# Mutations in an antibody Fv against a Dyella protein

The target was the C-type lysozyme inhibitor domain-containing protein from Dyella.

Target sequence: MRIANVLLTISLIAVSGCASTDATHAQASATSSWISYACADGRVVQAAYPDTHTAQVKIDGQTHTLNIAMSADGARYTGDGWQWWTKGMHDGSLAPLAASETIANAPGVACHAP

Starting Fv, numbered sequentially along each chain: VH: QVQLQESGPGLVKPSETLSLTCTVSGFSVSGNLWHWVRQAPGKGLEWLGVILDEGYIFYNTPFTSRLTISVDTSKNQFSLKLSSVTAADTAVYYCARQDENYFDHWGQGTLVTVSS VL: EIVLTQSPDFQSVTPKEKVTITCRASQSIRNLLHWYQQKPDQSPKLLIKHASTLESGIPSRFSGSGSGTDFTLTINSLEAEDAATYYCQQSSQSPFTFGQGTKLEIK

This is the structural model for those sequences.
Amino acid sequence: MRIANVLLTISLIAVSGCASTDATHAQASATSSWISYACADGRVVQAAYPDTHTAQVKIDGQTHTLNIAMSADGARYTGDGWQWWTKGMHDGSLAPLAASETIANAPGVACHAP
Amino acid sequence: QVQLQESGPGLVKPSETLSLTCTVSGFSVSGNLWHWVRQAPGKGLEWLGVILDEGYIFYNTPFTSRLTISVDTSKNQFSLKLSSVTAADTAVYYCARQDENYFDHWGQGTLVTVSS
Amino acid sequence: EIVLTQSPDFQSVTPKEKVTITCRASQSIRNLLHWYQQKPDQSPKLLIKHASTLESGIPSRFSGSGSGTDFTLTINSLEAEDAATYYCQQSSQSPFTFGQGTKLEIK
């Protein structure tokens, strides 16, 4: 499970704007920067990681709150019929998640953030 | 605020390379999805391709052997080269920015005529 | 490749009337359908995004509906300035494709 990649991307160096340091009482607060991922099918997925258990993911114009789920590698988030699975700071995979599924059977679409 | 402006020769001879540049102002070219779309006179819109960076470039199928899209971050520009042109490549060429899943900003377009 | 078929190709309309333009996709594109207006000698302008969301600055007489394969652009109470060509566009899969266009003229 690699929630640390998301935390490292969000918290340490790339805190967007307001905070002077991420360890102080800075009010640039828990609000994460949104990251845009360009996907192999041509769509854009935008995601923010406000804490270690949650991703806010904008898919097809709608924002979903996805919750962290079990994974052997990377950070896997599920909810609202979606699976969003990040690996490292730049890569994610988007798949539909049926109500009967714990892990998406459909192939994921590879997405990349610069 | 955000502006896109196409530039390049308006006349290109058959078999030569069509070369256009889109100059971006108000936005960084880095970290954005940039498209080329064309429109033959009296015809509809045709998507040509997209670039984000060297690892994310897609071309419409008929153009994969002839089309190159590139970014120049130092000039805040992106470019199109279309090789081996024919009269069928005569069109107005637009550059556009993708926001989320749609084109929110378009250049004003530049007509390129392919003629001997 | 996803084909978008618009209907009608052309329509001559009277001001103040309701106008309906349809776009049909060859396979499901969910809500990844966007509408653009193009006036003569101008670049396209975004009207509707994600099937039904009105772009900022676009008059409320424009609306969009549909999902899956069947989509509709509606102009409630047409105005003279709405004479233009309208295109639907899908972003569900590469290559992105446009409908063939619907030209509206004022009677």

All structures and effects on binding here were a model's predictions, presumably reasonable but never measured.

Variant 1. Y to H at VH position 56 was paired with H to N at VL position 50. The tyrosine had packed against target A38 and C39, hydrogen-bonding to the C39 backbone, while the histidine lay against target D60 and G61. The predicted grip on the target was far looser than the starting design's. No reliable pose emerged, and neither mutation could be singled out.

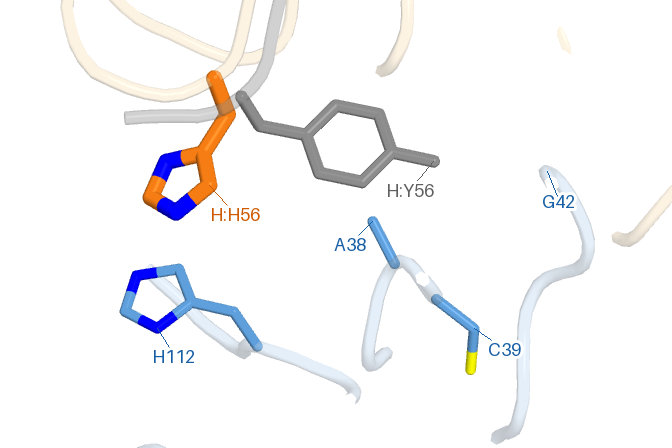
Y to H at VH position 56, overlaid on the earlier pose near target A38 and C39, with the old side chain gray, the new one orange and target residues blue. The close-ups each come from a single predicted structure, whose polar contacts are dashed; a bond that most other predictions lack is treated as absent in the text.

Variant 2. F to Y at VL position 96 added a hydroxyl to a ring that had rested on target G42. The computed outcome for target engagement was a large loss, with no dependable placement. Glycine lets a ring come close to the backbone, so I suspect there was little room for a polar addition.

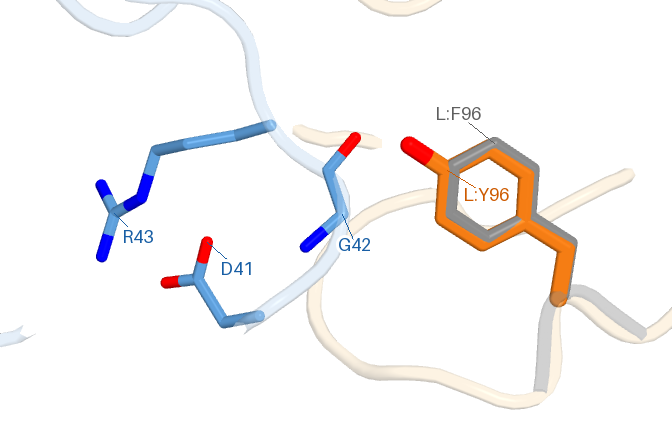
F to Y at VL position 96, overlaid on the earlier pose near target D41, G42 and R43.

Variant 3. H to R at VL position 50 replaced the ring lying against target D60 and G61. In silico, this lowered the expected affinity sharply and left the binding mode uncertain. Arginine might seem a natural partner for aspartate, but a compact ring probably fitted this loop better than a long, flexible chain.

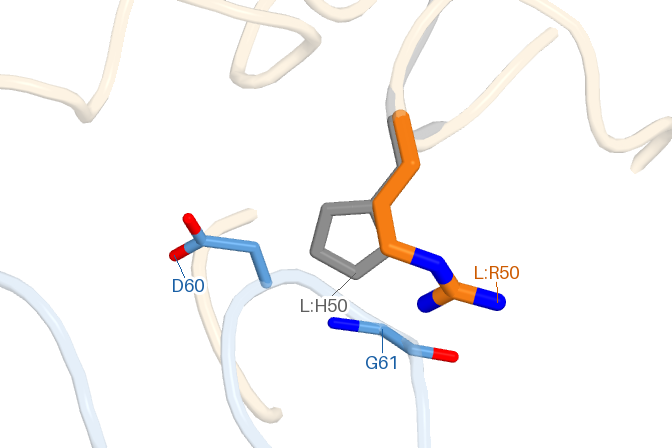
H to R at VL position 50, overlaid on the earlier pose near target D60 and G61.

Variant 4. F to N at VH position 58 came with S to N at VL position 91. The phenylalanine had leaned on target A40, and the serine had grazed target R43. I'd call the pair a heavy loser for predicted binding. Lost packing or new crowding could have been responsible, but the complex was too uncertain to tell.

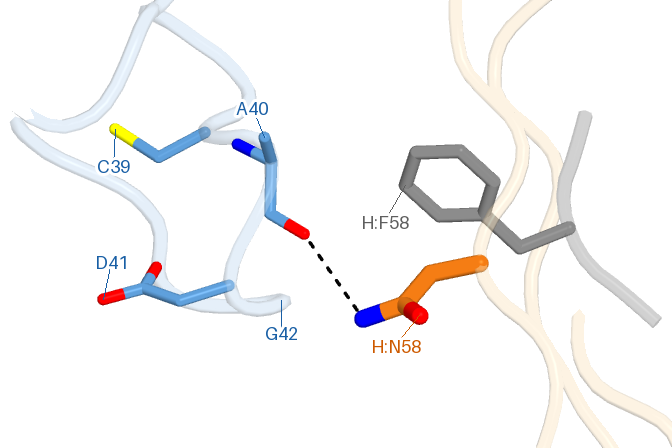
F to N at VH position 58, near target C39, A40 and D41.

Variant 5. E to D at VH position 100 shortened a side chain that had packed against target K58 and formed a salt bridge with it. Modeling suggested much looser binding than for the current lead, still the starting design. No trustworthy contacts emerged, but since the charge was retained, reach or shape presumably mattered.

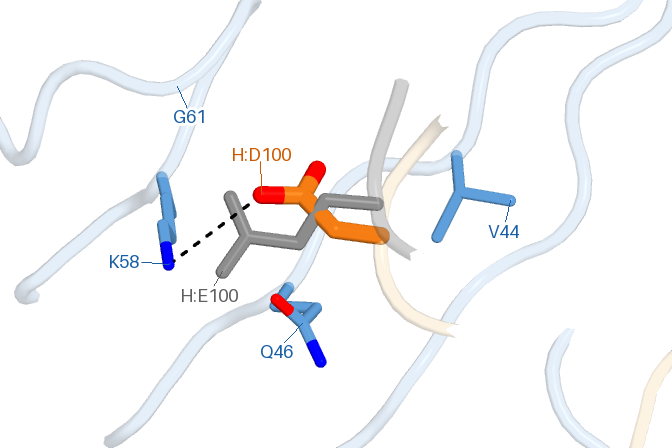
E to D at VH position 100, near target V44, Q46 and K58.

Variant 6. L to S at VH position 52 accompanied H to Q at VL position 50. The leucine had touched target P114, and the histidine target D60 and G61. Together they rendered the Fv a far less potent binder in the prediction, without a settled pose. Either mutation could have removed useful packing surface.

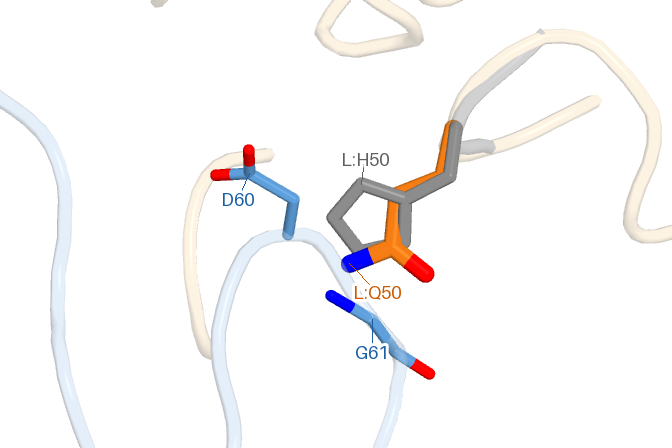
H to Q at VL position 50, overlaid on the earlier pose near target D60 and G61.

Variant 7. In VL, R to Y at position 30 was combined with N to H at position 31. Both original residues had held target D60, the arginine by a salt bridge and the asparagine by a hydrogen bond to its backbone. The modeled grip was much looser. The Fv could not be placed reliably, perhaps because that polar anchor was disrupted.

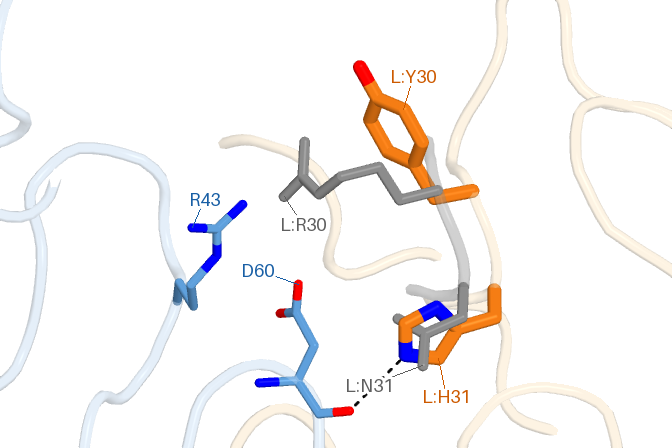
R to Y at VL position 30 and N to H at VL position 31, near target R43 and D60.

Variant 8. G to S at VH position 31 added a side chain where the glycine had only brushed target P114. The predicted result for engagement was a large loss, with no convincing pose. So slight a contact did not explain it, though the loop may have needed glycine's backbone freedom.

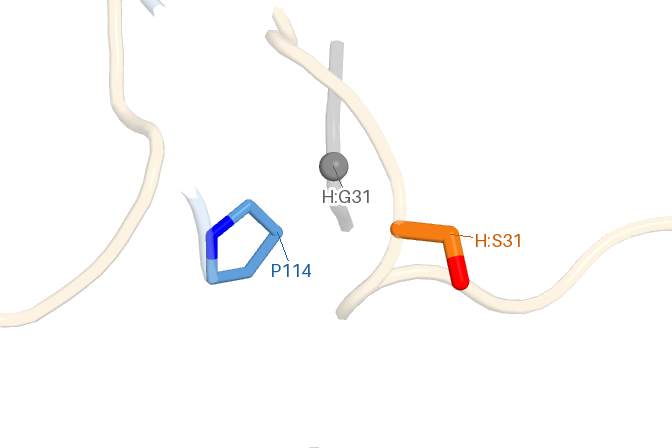
G to S at VH position 31, near target P114.

Variant 9. In VH, G to E at position 55 came with F to K at position 58. The glycine had made no consistent contact, and the phenylalanine had rested on target A40. In silico, the pair raised the expected affinity greatly, and this variant became the current lead. VH E55 packed against target H112, and VH K58 hydrogen-bonded to the backbone of target A40. Elsewhere, VH D53 gained packing and a hydrogen bond with target H112, and VH D99 a hydrogen bond to target Q46. Meanwhile, VH L33 left target A38, and VH E100 lost its salt bridge to target K58. The new contacts apparently outweighed those losses, although neither mutation could be credited alone.

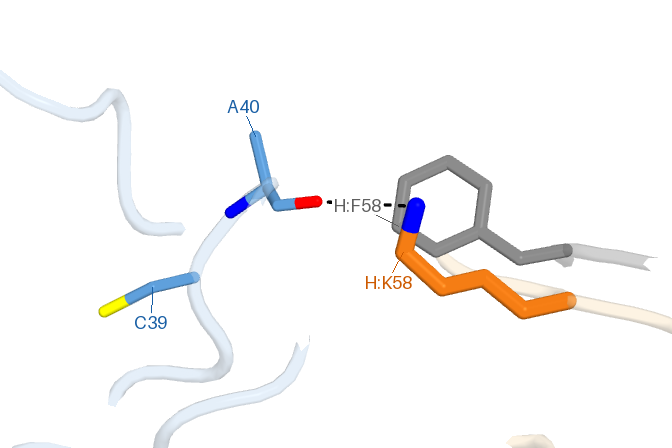
F to K at VH position 58, near target C39 and A40.

Variant 10. The new lead received L to Q at VH position 52 and N to H at VH position 101. The leucine had sat against target P114, and the asparagine had hydrogen-bonded to the backbone of target V44. I'd call this a loser by a wide margin for modeled binding. Without a credible pose, I could not separate added polarity beside the proline from a disturbed backbone bond.

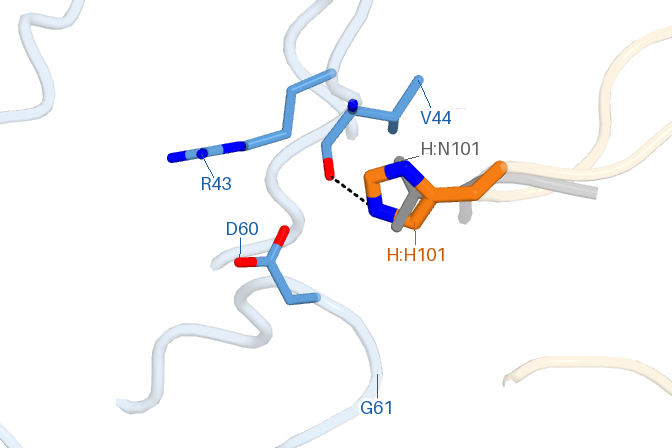
N to H at VH position 101, near target R43 and V44.

Variant 11. In VH, D to T at position 53 was paired with E to Y at position 100. The aspartate had hydrogen-bonded to target H112 and packed against it and P114; the glutamate by then only skimmed target V44, Q46, K58 and G61. The model suggested far weaker binding than for the current lead. Both carboxylates were gone, but the uncertain geometry implicated neither in particular.

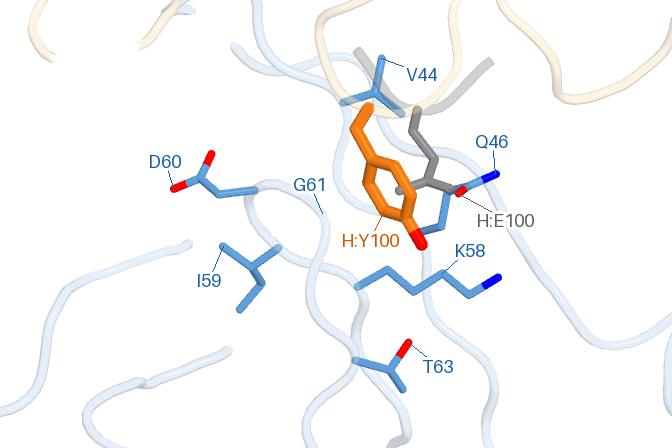
E to Y at VH position 100, near target V44, Q46, K58 and G61.

Variant 12. R to F at VL position 30 replaced an arginine that had formed a salt bridge with target D60 while sitting near the like charge of target R43. This made the Fv much less potent in computed binding, and its placement was unresolved. The salt bridge was probably worth more than any relief from repulsion, consistent with variant 7.

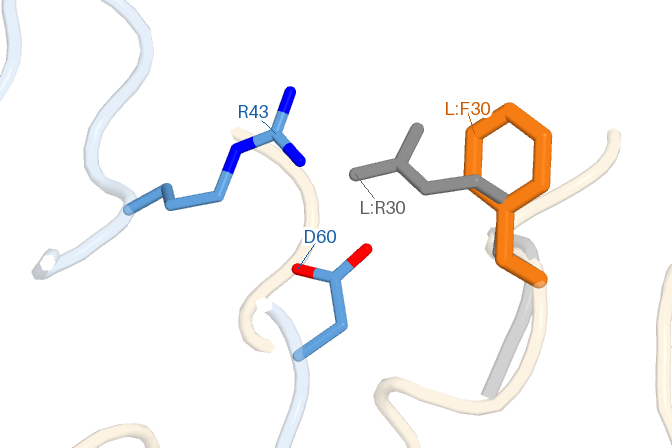
R to F at VL position 30, overlaid on the earlier pose near target R43 and D60.

Variant 13. L to Y at VH position 52 exchanged the leucine on target P114 for an aromatic residue. The predicted grip was tighter, and this variant became the current lead. The tyrosine kept the P114 contact, extended its packing to target S36 and A38, and hydrogen-bonded to the S36 backbone. It likely helped by spanning the strand and the C-terminal proline with a broad surface, which the serine and glutamine tried earlier lacked.

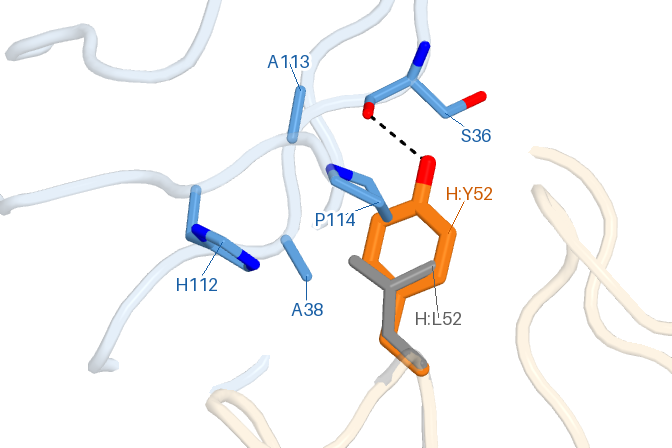
L to Y at VH position 52, near target S36, A38 and P114.

Variant 14. V to I at VH position 29 was combined with F to Y at VL position 96. The valine had no lasting target contact, and the phenylalanine still covered target G42. The computed outcome for engagement was a large loss, without a dependable pose. Variant 2 made the tyrosine my suspect, but the isoleucine was never tested alone.

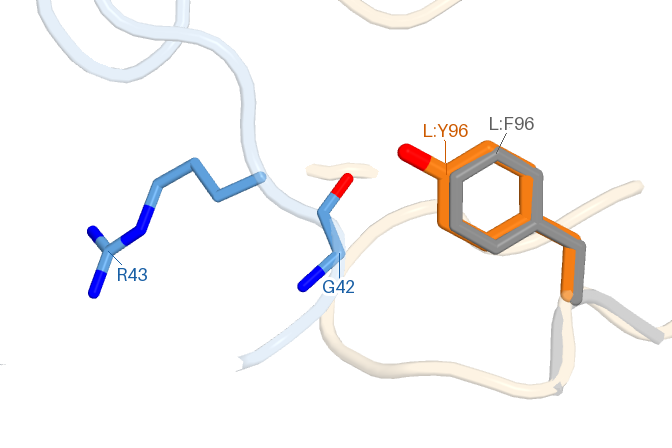
F to Y at VL position 96, overlaid on the earlier pose near target G42 and R43.

Variant 15. F to Y at VL position 96, over target G42, was then made alone on the current lead. In silico, expected affinity fell steeply, and the pose was again uncertain. The hydroxyl was therefore enough to cause a loss in this background too, plausibly through crowding or the cost of burying it.

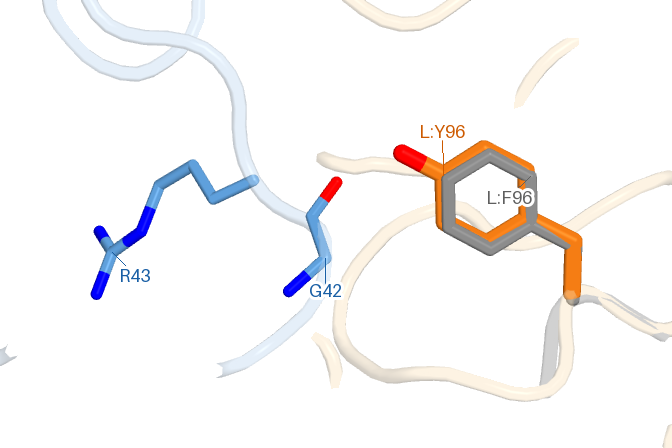
F to Y at VL position 96, superimposed on the earlier pose beside target G42 and R43.

Variant 16. E to H at VH position 100 replaced the glutamate lying lightly against target V44, Q46, K58 and G61. I'd call it a heavy loser for predicted binding. No firm pose emerged, and those faint contacts did not explain the loss. Given the aspartate result, both length and negative charge may have mattered.

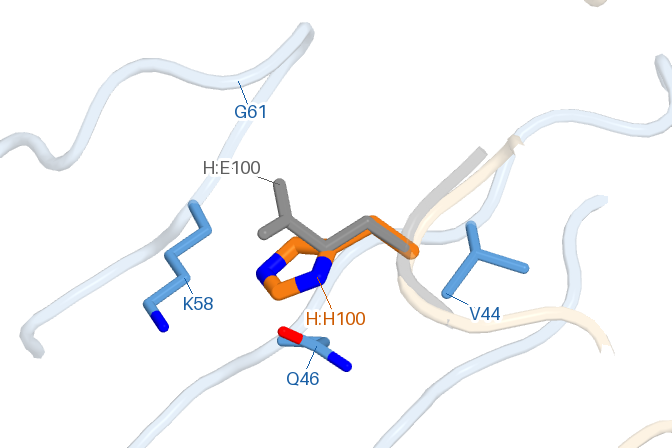
E to H at VH position 100, overlaid on the earlier pose near target V44, Q46, K58 and G61.

Variant 17. D to S at VH position 53 trimmed the residue that had hydrogen-bonded to target H112 and packed against it and P114. The modeled complex suggested much looser binding than for the current lead. The serine still touched P114 but lost its hold on H112, so the aspartate's interaction with that histidine was probably important.

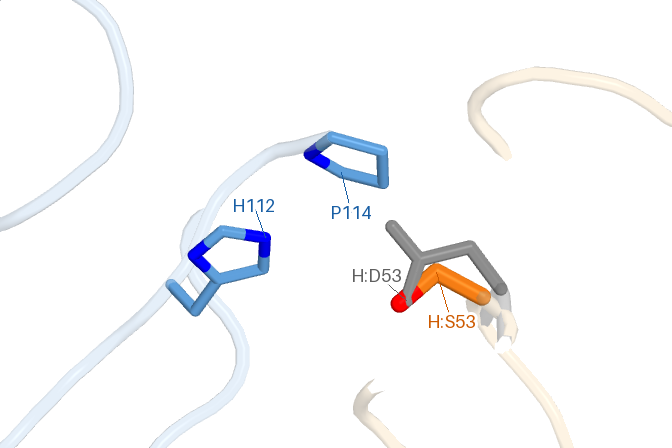
D to S at VH position 53, near target H112 and P114.

The best design was variant 13, carrying three VH mutations: L to Y at position 52, G to E at position 55 and F to K at position 58. Its predicted binding was far better than the starting design's, with moderate confidence in the interface.

Final Fv: VH: QVQLQESGPGLVKPSETLSLTCTVSGFSVSGNLWHWVRQAPGKGLEWLGVIYDEEYIKYNTPFTSRLTISVDTSKNQFSLKLSSVTAADTAVYYCARQDENYFDHWGQGTLVTVSS VL: EIVLTQSPDFQSVTPKEKVTITCRASQSIRNLLHWYQQKPDQSPKLLIKHASTLESGIPSRFSGSGSGTDFTLTINSLEAEDAATYYCQQSSQSPFTFGQGTKLEIK

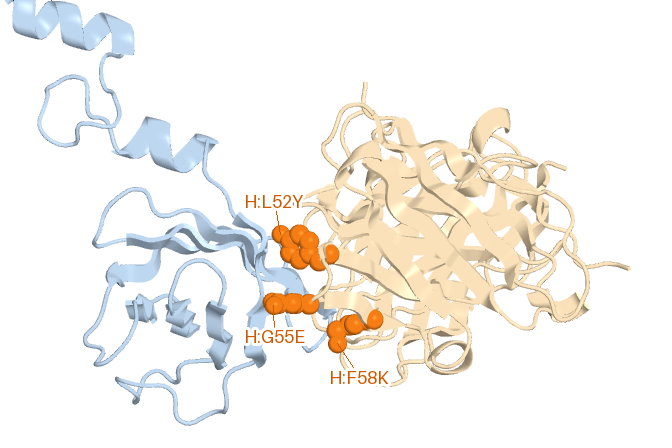
The whole final complex, with the target pale blue, the Fv pale orange and side chains that differ from the start as orange spheres.

The predictions favored a binder that combined close packing with hydrogen bonds to the target's backbone. In VH, that meant tyrosines at 52 and 56 along target S36, A38 and C39, with Y52 also covering target P114, and aspartate at 53 for target H112. VH E55 and K58 were favored as a pair, meeting target H112 and A40 respectively. VH D99 hydrogen-bonded to target Q46, while VH N101 and L33 held target V44. In VL, the preferred residues were arginine at 30 for target D60, histidine at 50 against target D60 and G61, and phenylalanine at 96 over target G42. VL N31 and L32 also contacted target D60, and VL S94 paired backbones with target D41.

The predictions disfavored adding a hydroxyl at VL 96, trading the VL 30 charge for a ring, putting arginine at VL 50 or trimming VH 53 to serine. They also favored keeping VH G31 and E100, however lightly those residues touched the target.